# Substitutions in a minibinder against an allene oxide cyclase barrel-like protein

The starting design was a 64-residue helical minibinder lying across the strands of its target, an allene oxide cyclase barrel-like domain-containing protein from Comamonadaceae.

Target sequence: MADPLNVQATMVPKEQIKLDFKDGSGHFVLMVRREGTAAGTGLLDGTQIVEFGRHDIIPGVAGDPSGYLVATKGEGNVAYIKWTVRAIFLPGKDGKPELNDNGFWEVVSGTGTFKGLKGAGTLHIKSANPTDRIFILDGQLASQ

Starting design: DEIEEYRREIRELDRELEELQRKIAEASGGDEEEAEELAEEAQEVYQEINEVQAKLRMAEIREQ

A model of the two together, with the target as the first chain:
Amino acid sequence: MADPLNVQATMVPKEQIKLDFKDGSGHFVLMVRREGTAAGTGLLDGTQIVEFGRHDIIPGVAGDPSGYLVATKGEGNVAYIKWTVRAIFLPGKDGKPELNDNGFWEVVSGTGTFKGLKGAGTLHIKSANPTDRIFILDGQLASQ
Amino acid sequence: DEIEEYRREIRELDRELEELQRKIAEASGGDEEEAEELAEEAQEVYQEINEVQAKLRMAEIREQ
């Protein structure tokens, strides 16, 4: 049976390594570990979330961020989630390029109460401030 | 089959998004009203791609 998942987590960076291209493009690759807590509806509500992300973006042009989320609920209960984003830039109301940061997520595997967990859905990433991101996950989870 | 239908839909939406981005680039700096209308359309196509990809993933999971 598939159950709805609708959660978000404000993700705070803990470690990062950034490559800035020196070709004038502004292209960067940010390798980051962020932490947060999921809140909303569904099986992952209340879990501690760790992002392992690679944010590869050419500002004003495009990007293809990707990574993992590790959701933990108490001792021994872990869900591993893979995510990808196609970042695009479209003109906003003022005509300037505006980032659109959407993609999808999928459960890879789990342990403990998450053993056999499957699921997929949409991912939306938006800024909470210059460094923190809000990961919004919507979709379905199912136990096999 | 449902999986192939989703894959076909994604391919069509990808082509549509690429064409819209090209048209936006052509309209930018000239017809700003056209560029804004095209950007709104592109946003809708972009969101639909994500929704169909999620449905495709769920369908693939059910087949495994």

All structures and binding outcomes here were computed, and none was measured.

The binder's second helix supplied most of the interface. Its Ala39, Ala42 and Gln43 covered target Leu90, Pro91 and Asn100, while Tyr46, Asn50 and Gln53 continued over target Arg86, Ile88 and Asn102 to Phe104. Farther along, binder Ala54, Met58 and Ile61 followed the target strand from Lys118 to Gly121, and Arg57 paired with target Glu106. From the first helix, Asp14 reached target Arg86 and Ile24 rested on target Pro91.

## E40D

The first mutant shortened binder Glu40, a second-helix residue with no lasting target contact, to aspartate. The ranking was essentially unchanged, and the starting design was retained. Asp40 also stayed clear of the target, so the length of this acid probably mattered little. Binder Gln43 stopped touching target Leu90 at no evident cost.

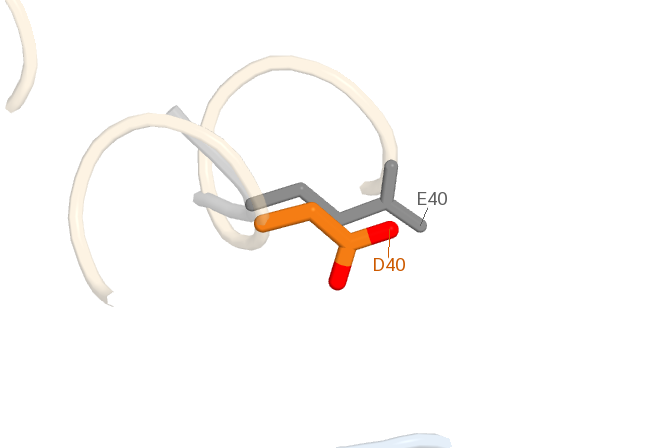
Close-up of E40D, with the old side chain gray and the new one orange; target residues, blue in close-ups, are too distant to be drawn here. Dashes in these pictures mark polar contacts in a single prediction; the description keeps to bonds found in a majority of the models.

## Q53H

Binder Gln53, which lay against target Phe104, became histidine. This mutant ranked higher and became the best design so far. His53 kept the same partner, and its flat imidazole may suit the phenyl ring better than a flexible amide side chain does.

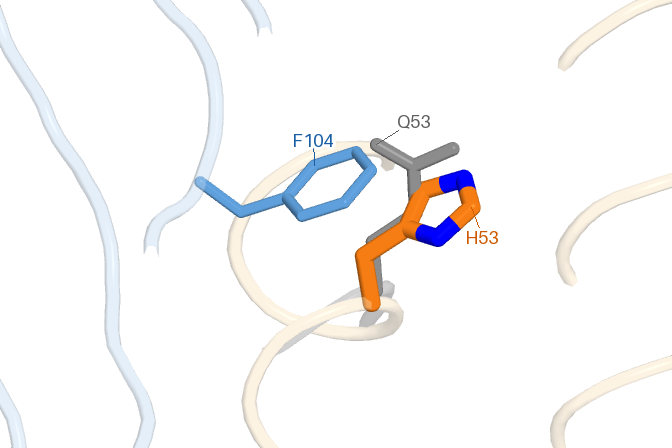
Q53H beside target Phe104.

## L17F

On the binder's first helix, Leu17 only grazed target Arg86 and Ile88 and was enlarged to phenylalanine. The predicted effect was negative, so leucine stayed. Phe17 did settle against both target residues, which leaves the loss unexplained by contacts. The rigid ring may have been awkward to accommodate.

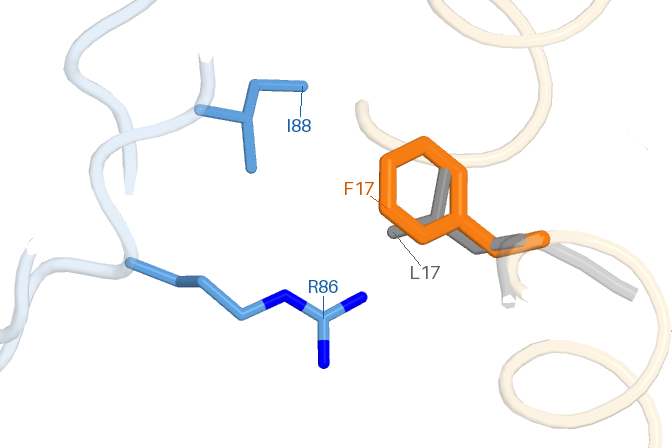
L17F with target Arg86 and Ile88.

## N50L

Leucine replaced binder Asn50, which sat over target Asn102 and Gly103 in the middle of the interface. The modelled interface deteriorated, and the substitution was dropped. Leu50 touched the same residues, while binder Ile61 lost contact with target Gly119. A branched hydrocarbon may be a poor match for this polar stretch of strand.

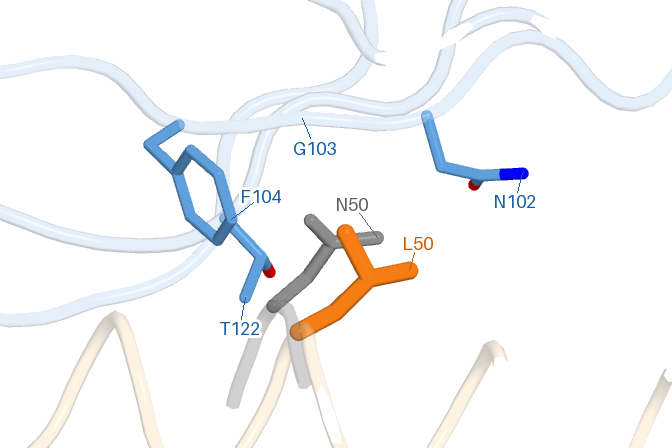
N50L with target Asn102, Gly103, Phe104 and Thr122.

## I24E

Binder Ile24, the first helix's contact with target Pro91, was changed to glutamate. The mutant ranked lower than the best design so far. Glu24 found no stable partner, probably because a carboxylate prefers water to the nonpolar proline ring that isoleucine had covered.

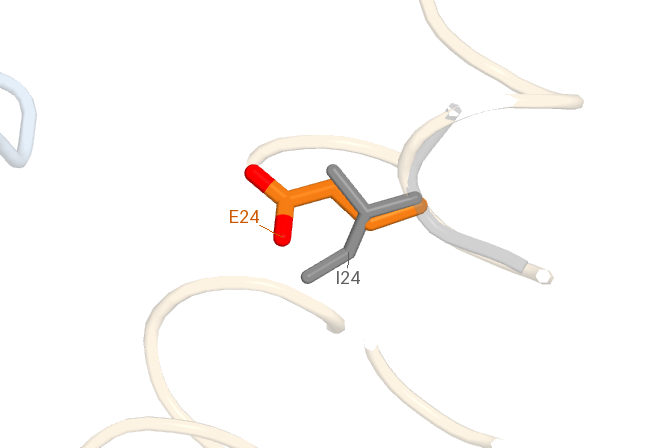
I24E, with the old binder laid onto the new pose and no target residue near enough to draw.

## D14S

Serine took the place of binder Asp14, which formed a salt bridge with target Arg86. The predicted effect was strongly negative. Shorter and uncharged, Ser14 made no persistent target contact. This suggests that the charge pair helped secure the first helix in the pose the design had at this stage.

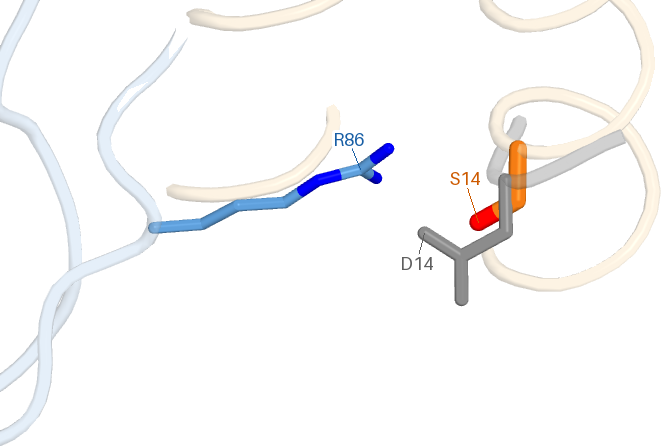
D14S near target Arg86.

## M58R

Late in the second helix, binder Met58 lay across target Gly119, Ala120 and Gln140. It was replaced with arginine. The mutant ranked far lower and could not be placed reliably on the target, so its contacts were unknown. Glycine and alanine offer a shallow surface that plausibly suits methionine but gives little compensation for burying a charge.

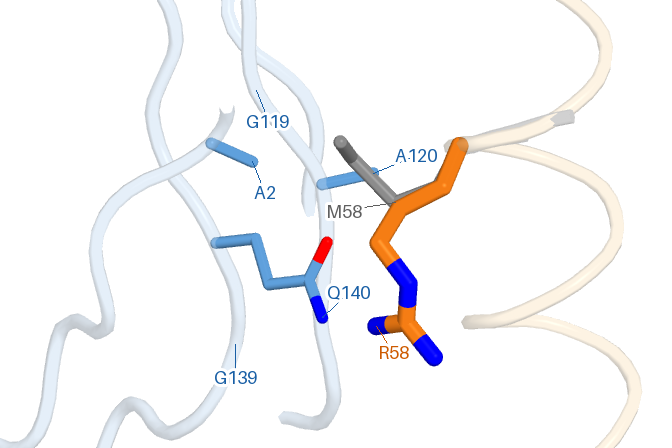
M58R laid onto the earlier design's pose, with target Ala2, Gly119, Ala120, Gly139 and Gln140.

## I24Y

This substitution put tyrosine at binder position 24, where isoleucine rested on target Pro91. The ranking fell sharply, and Ile24 was kept. No dependable bound arrangement emerged. The long aromatic side chain may not have fitted the space beside the proline, though there were no reliable contacts to confirm this.

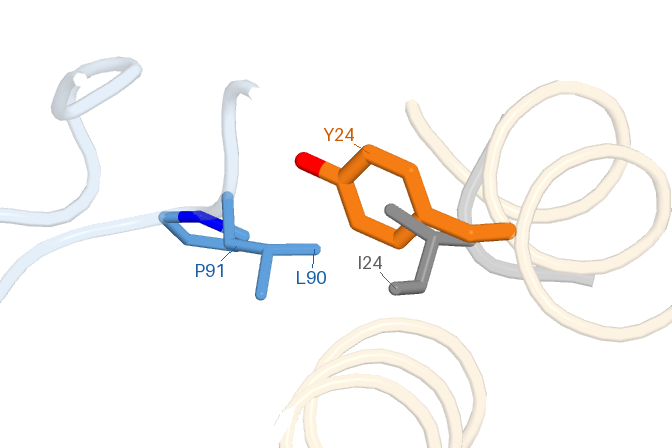
I24Y with target Leu90 and Pro91.

## Q43L

Binder Gln43, hydrogen-bonded to target Asn100, became leucine. The modelled interface improved, and Q43L joined Q53H in the best design so far. Leu43 gave up the hydrogen bond and only brushed target Leu90 and Asn100, so direct contacts hardly explain the gain. Leucine favors helices and is easier than glutamine to withdraw from water, either of which could have helped.

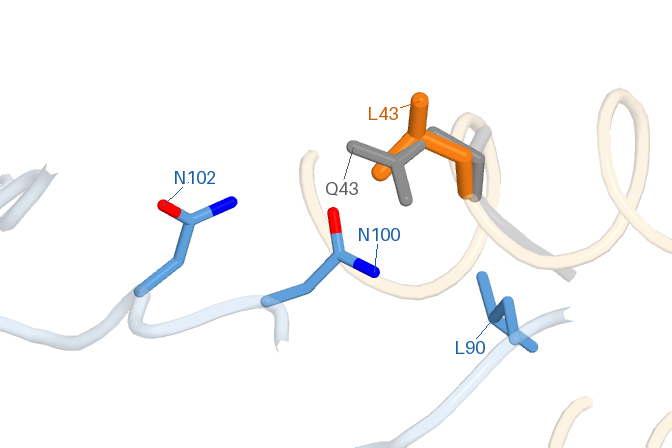
Q43L among target Leu90, Asn100 and Asn102.

## N50Q

Still positioned over target Asn102 and Gly103, binder Asn50 was lengthened to glutamine. The mutant ranked lower and was set aside. Gln50 nevertheless kept both contacts, reached target Thr122 and hydrogen-bonded to the backbone of target Gly103. Taken with N50L, this suggests that the position needs a side chain both short and polar.

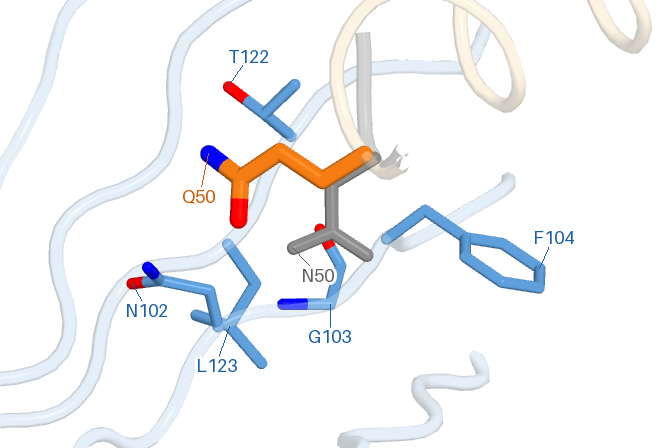
N50Q with target Asn102, Gly103, Phe104, Thr122 and Leu123.

## R57W

Tryptophan replaced binder Arg57, which now lay against target Glu106 and Ala120 and formed a salt bridge with the glutamate. The modelled interface deteriorated markedly. Trp57 touched both residues and target Phe104 as well, and binder Leu17 met target Arg86. The added packing apparently could not make up for leaving target Glu106 without its positive partner.

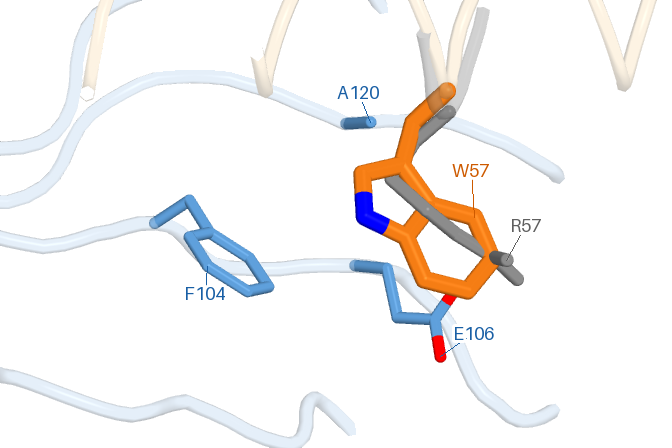
R57W with target Phe104, Glu106 and Ala120.

## I24Q

Binder Ile24, still against target Pro91, was exchanged for glutamine. The predicted effect was negative. Gln24 held no contact, and its surroundings rearranged. Binder Glu36 and Glu40 took over target Pro91 and Leu90 from Ala39 and Ala42, binder Leu43 reached target Ile88, and binder Asp14 lost its salt bridge. Since a neutral amide also fared poorly, lost nonpolar contact seems a likelier explanation at this position than charge alone.

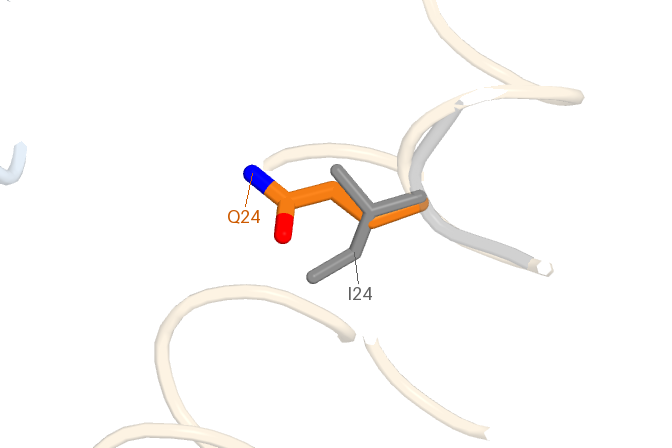
I24Q, with the old binder superposed on the new pose and no target residue within drawing range.

## A54N

Binder Ala54 sat directly on target Gly121 and was changed to asparagine. This mutant ranked much lower. Asn54 added target Thr122 to that contact, and binder Asn50 gained target Phe104, but binder Arg57, Met58 and Ile61 lost target Ala120, Gly119 and Lys118, respectively. The larger side chain probably propped the end of the helix away from the strand.

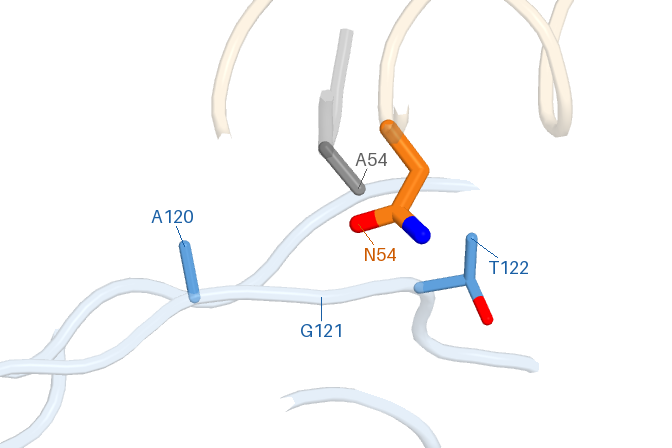
A54N with target Ala120, Gly121 and Thr122.

## E36R

A change to arginine reversed the charge of binder Glu36, which lay early in the second helix without a regular target partner. The predicted effect was large and negative. Arg36 reached target Pro91 and binder Leu43 engaged target Asn100, while binder Ile24 and Ala39 left the proline and Asp14 lost its salt bridge. Those losses may have contributed, but contacts alone do not establish the cause.

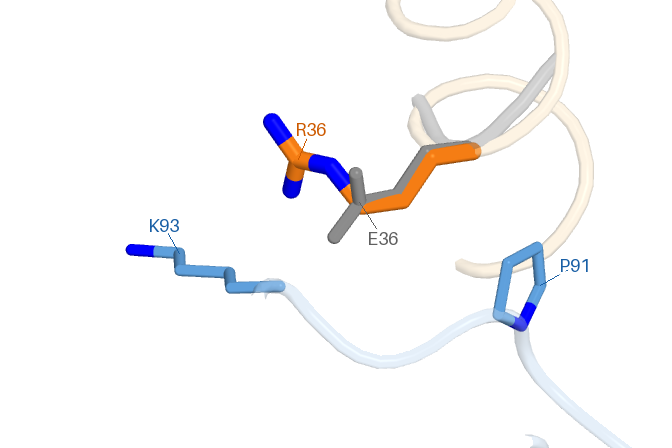
E36R with target Pro91 and Lys93, the old binder laid onto the new pose.

## Y46N

Binder Tyr46 spread over target Arg86, Ile88, Asn100 and Asn102, hydrogen-bonding to the backbone of all but Ile88. It was cut down to asparagine. The mutant ranked higher, and Y46N was carried forward with Q43L and Q53H.

Asn46 stayed against target Arg86 and Ile88, with hydrogen bonds to Arg86 and the backbone of target Asn102. Binder Leu17, Glu36 and Leu43 gained contact with target Arg86, Pro91 and Ile88, respectively. Meanwhile, binder Asp14 lost its salt bridge, and Ile24 and Ala39 left target Pro91. Removing the bulky ring may have let the helices settle differently, making those earlier contacts dispensable.

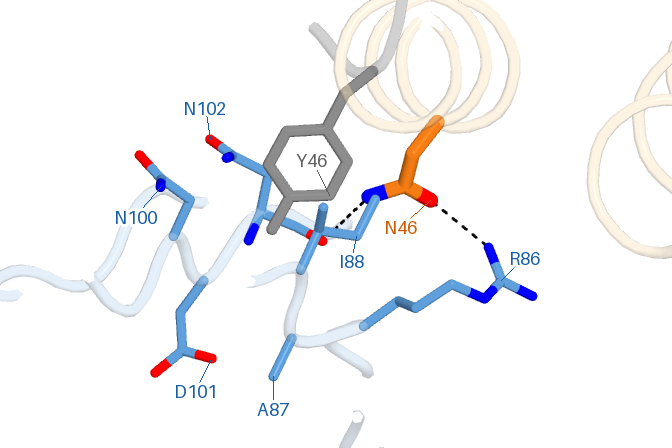
Y46N with target Arg86 to Ile88 and Asn100 to Asn102.

## L43F

Phenylalanine replaced binder Leu43, now seated on target Ile88 and Asn100. The predicted effect was neutral, so leucine remained. Phe43 traded target Ile88 for Leu90 while keeping Asn100. Binder Gln47 gained target Asn102, and binder Asn50 lost target Phe104. These exchanges seem to have balanced, with either hydrophobic residue suiting the patch.

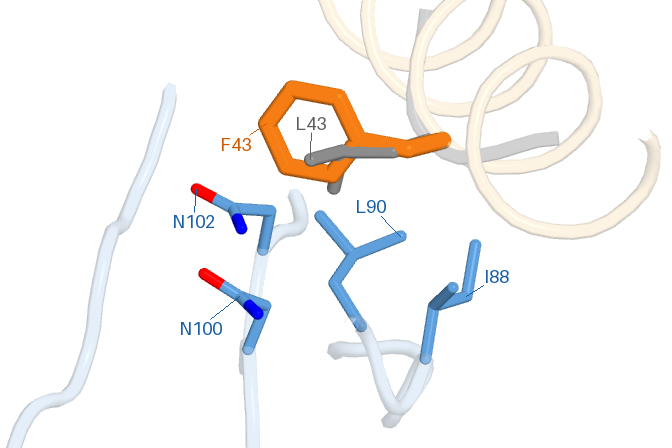
L43F among target Ile88, Leu90, Asn100 and Asn102.

## D14E

Binder Asp14, by now only skimming target Arg86, was extended to glutamate. The ranking hardly moved, and the substitution was not kept. Glu14 restored the salt bridge, but perhaps that added little once binder Asn46 and Leu17 engaged the same arginine.

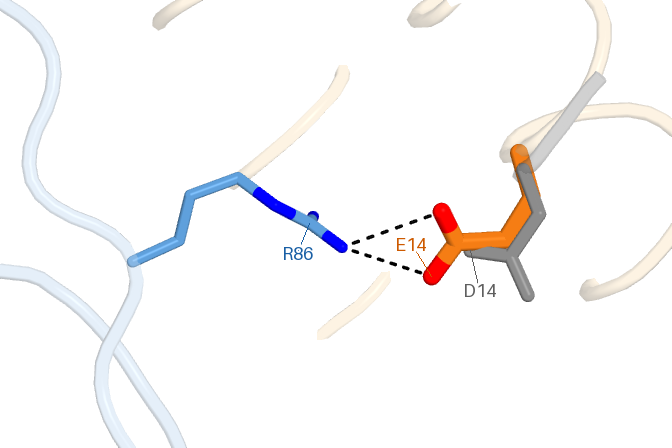
D14E beside target Arg86.

## R57K

Lysine was placed at binder position 57, where arginine touched target Ala120 and paired with Glu106, close to the like charge of target Lys118. The modelled interface held level, and Arg57 stayed. Lys57 preserved the packing and salt bridge without the close approach to Lys118. Set against R57W, this points to positive charge as the useful feature.

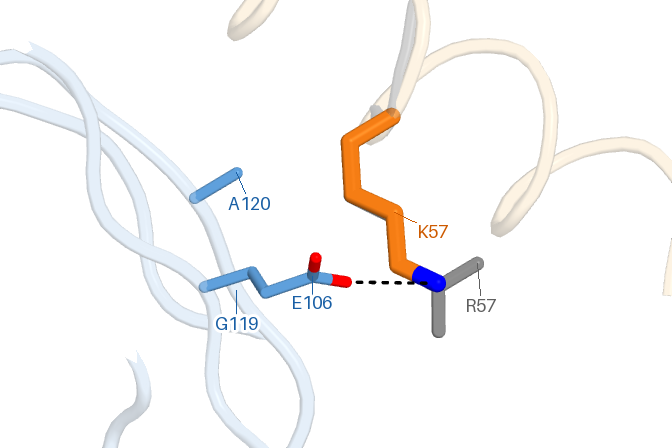
R57K with target Glu106, Gly119 and Ala120.

## I24L

Binder Ile24, which had been out of regular contact with the target since Y46N, became leucine. This mutant ranked about even with the best design so far and was not adopted. Leu24 also stayed off the target, so swapping these similar hydrophobic residues probably changed little.

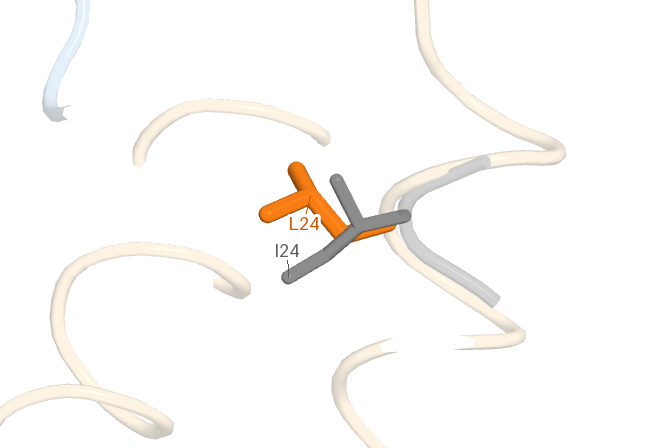
I24L, with no target residue close enough to be shown.

## The design with Q43L/Y46N/Q53H

The best design overall carried Q43L/Y46N/Q53H. It ranked far higher than the starting design, and its interface was predicted with confidence.

Final design: DEIEEYRREIRELDRELEELQRKIAEASGGDEEEAEELAEEALEVNQEINEVHAKLRMAEIREQ

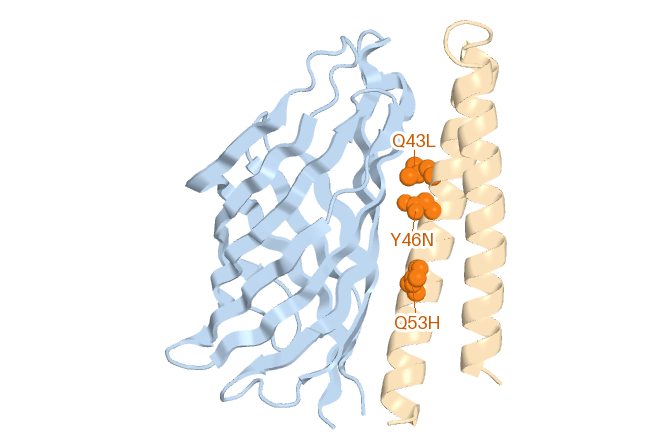
The whole final complex, with the target pale blue, the binder pale orange and the Q43L/Y46N/Q53H side chains as orange spheres.

The predictions favor a helix lying close along the target's strands. Binder position 43 suits leucine or phenylalanine near target Ile88, Leu90 and Asn100. Positions 46 and 50 favor short polar asparagines, both hydrogen-bonding to the backbone of target Asn102, with Asn46 also bonding to target Arg86. At position 53, histidine is preferred to glutamine against target Phe104.

Toward the helix's end, the favored pattern is a small binder Ala54 over target Gly121, arginine or lysine at 57 for target Glu106, and nonpolar Met58 over target Gly119 and Ala120. Binder Ile61 extends that contact, though it was never varied. Binder Asp14 and Ile24 appeared important while Tyr46 was present, but their contacts faded in the final pose, where binder Leu17, Glu36 and Glu40 met target Arg86, Pro91 and Leu90.

The predictions argue against extra bulk at binder positions 17, 50 and 54, arginine at 36 or 58, and tryptophan in place of the charge at 57. Several larger side chains gained contacts yet ranked lower, so a close, chemically matched fit appears to matter more on this surface than added reach.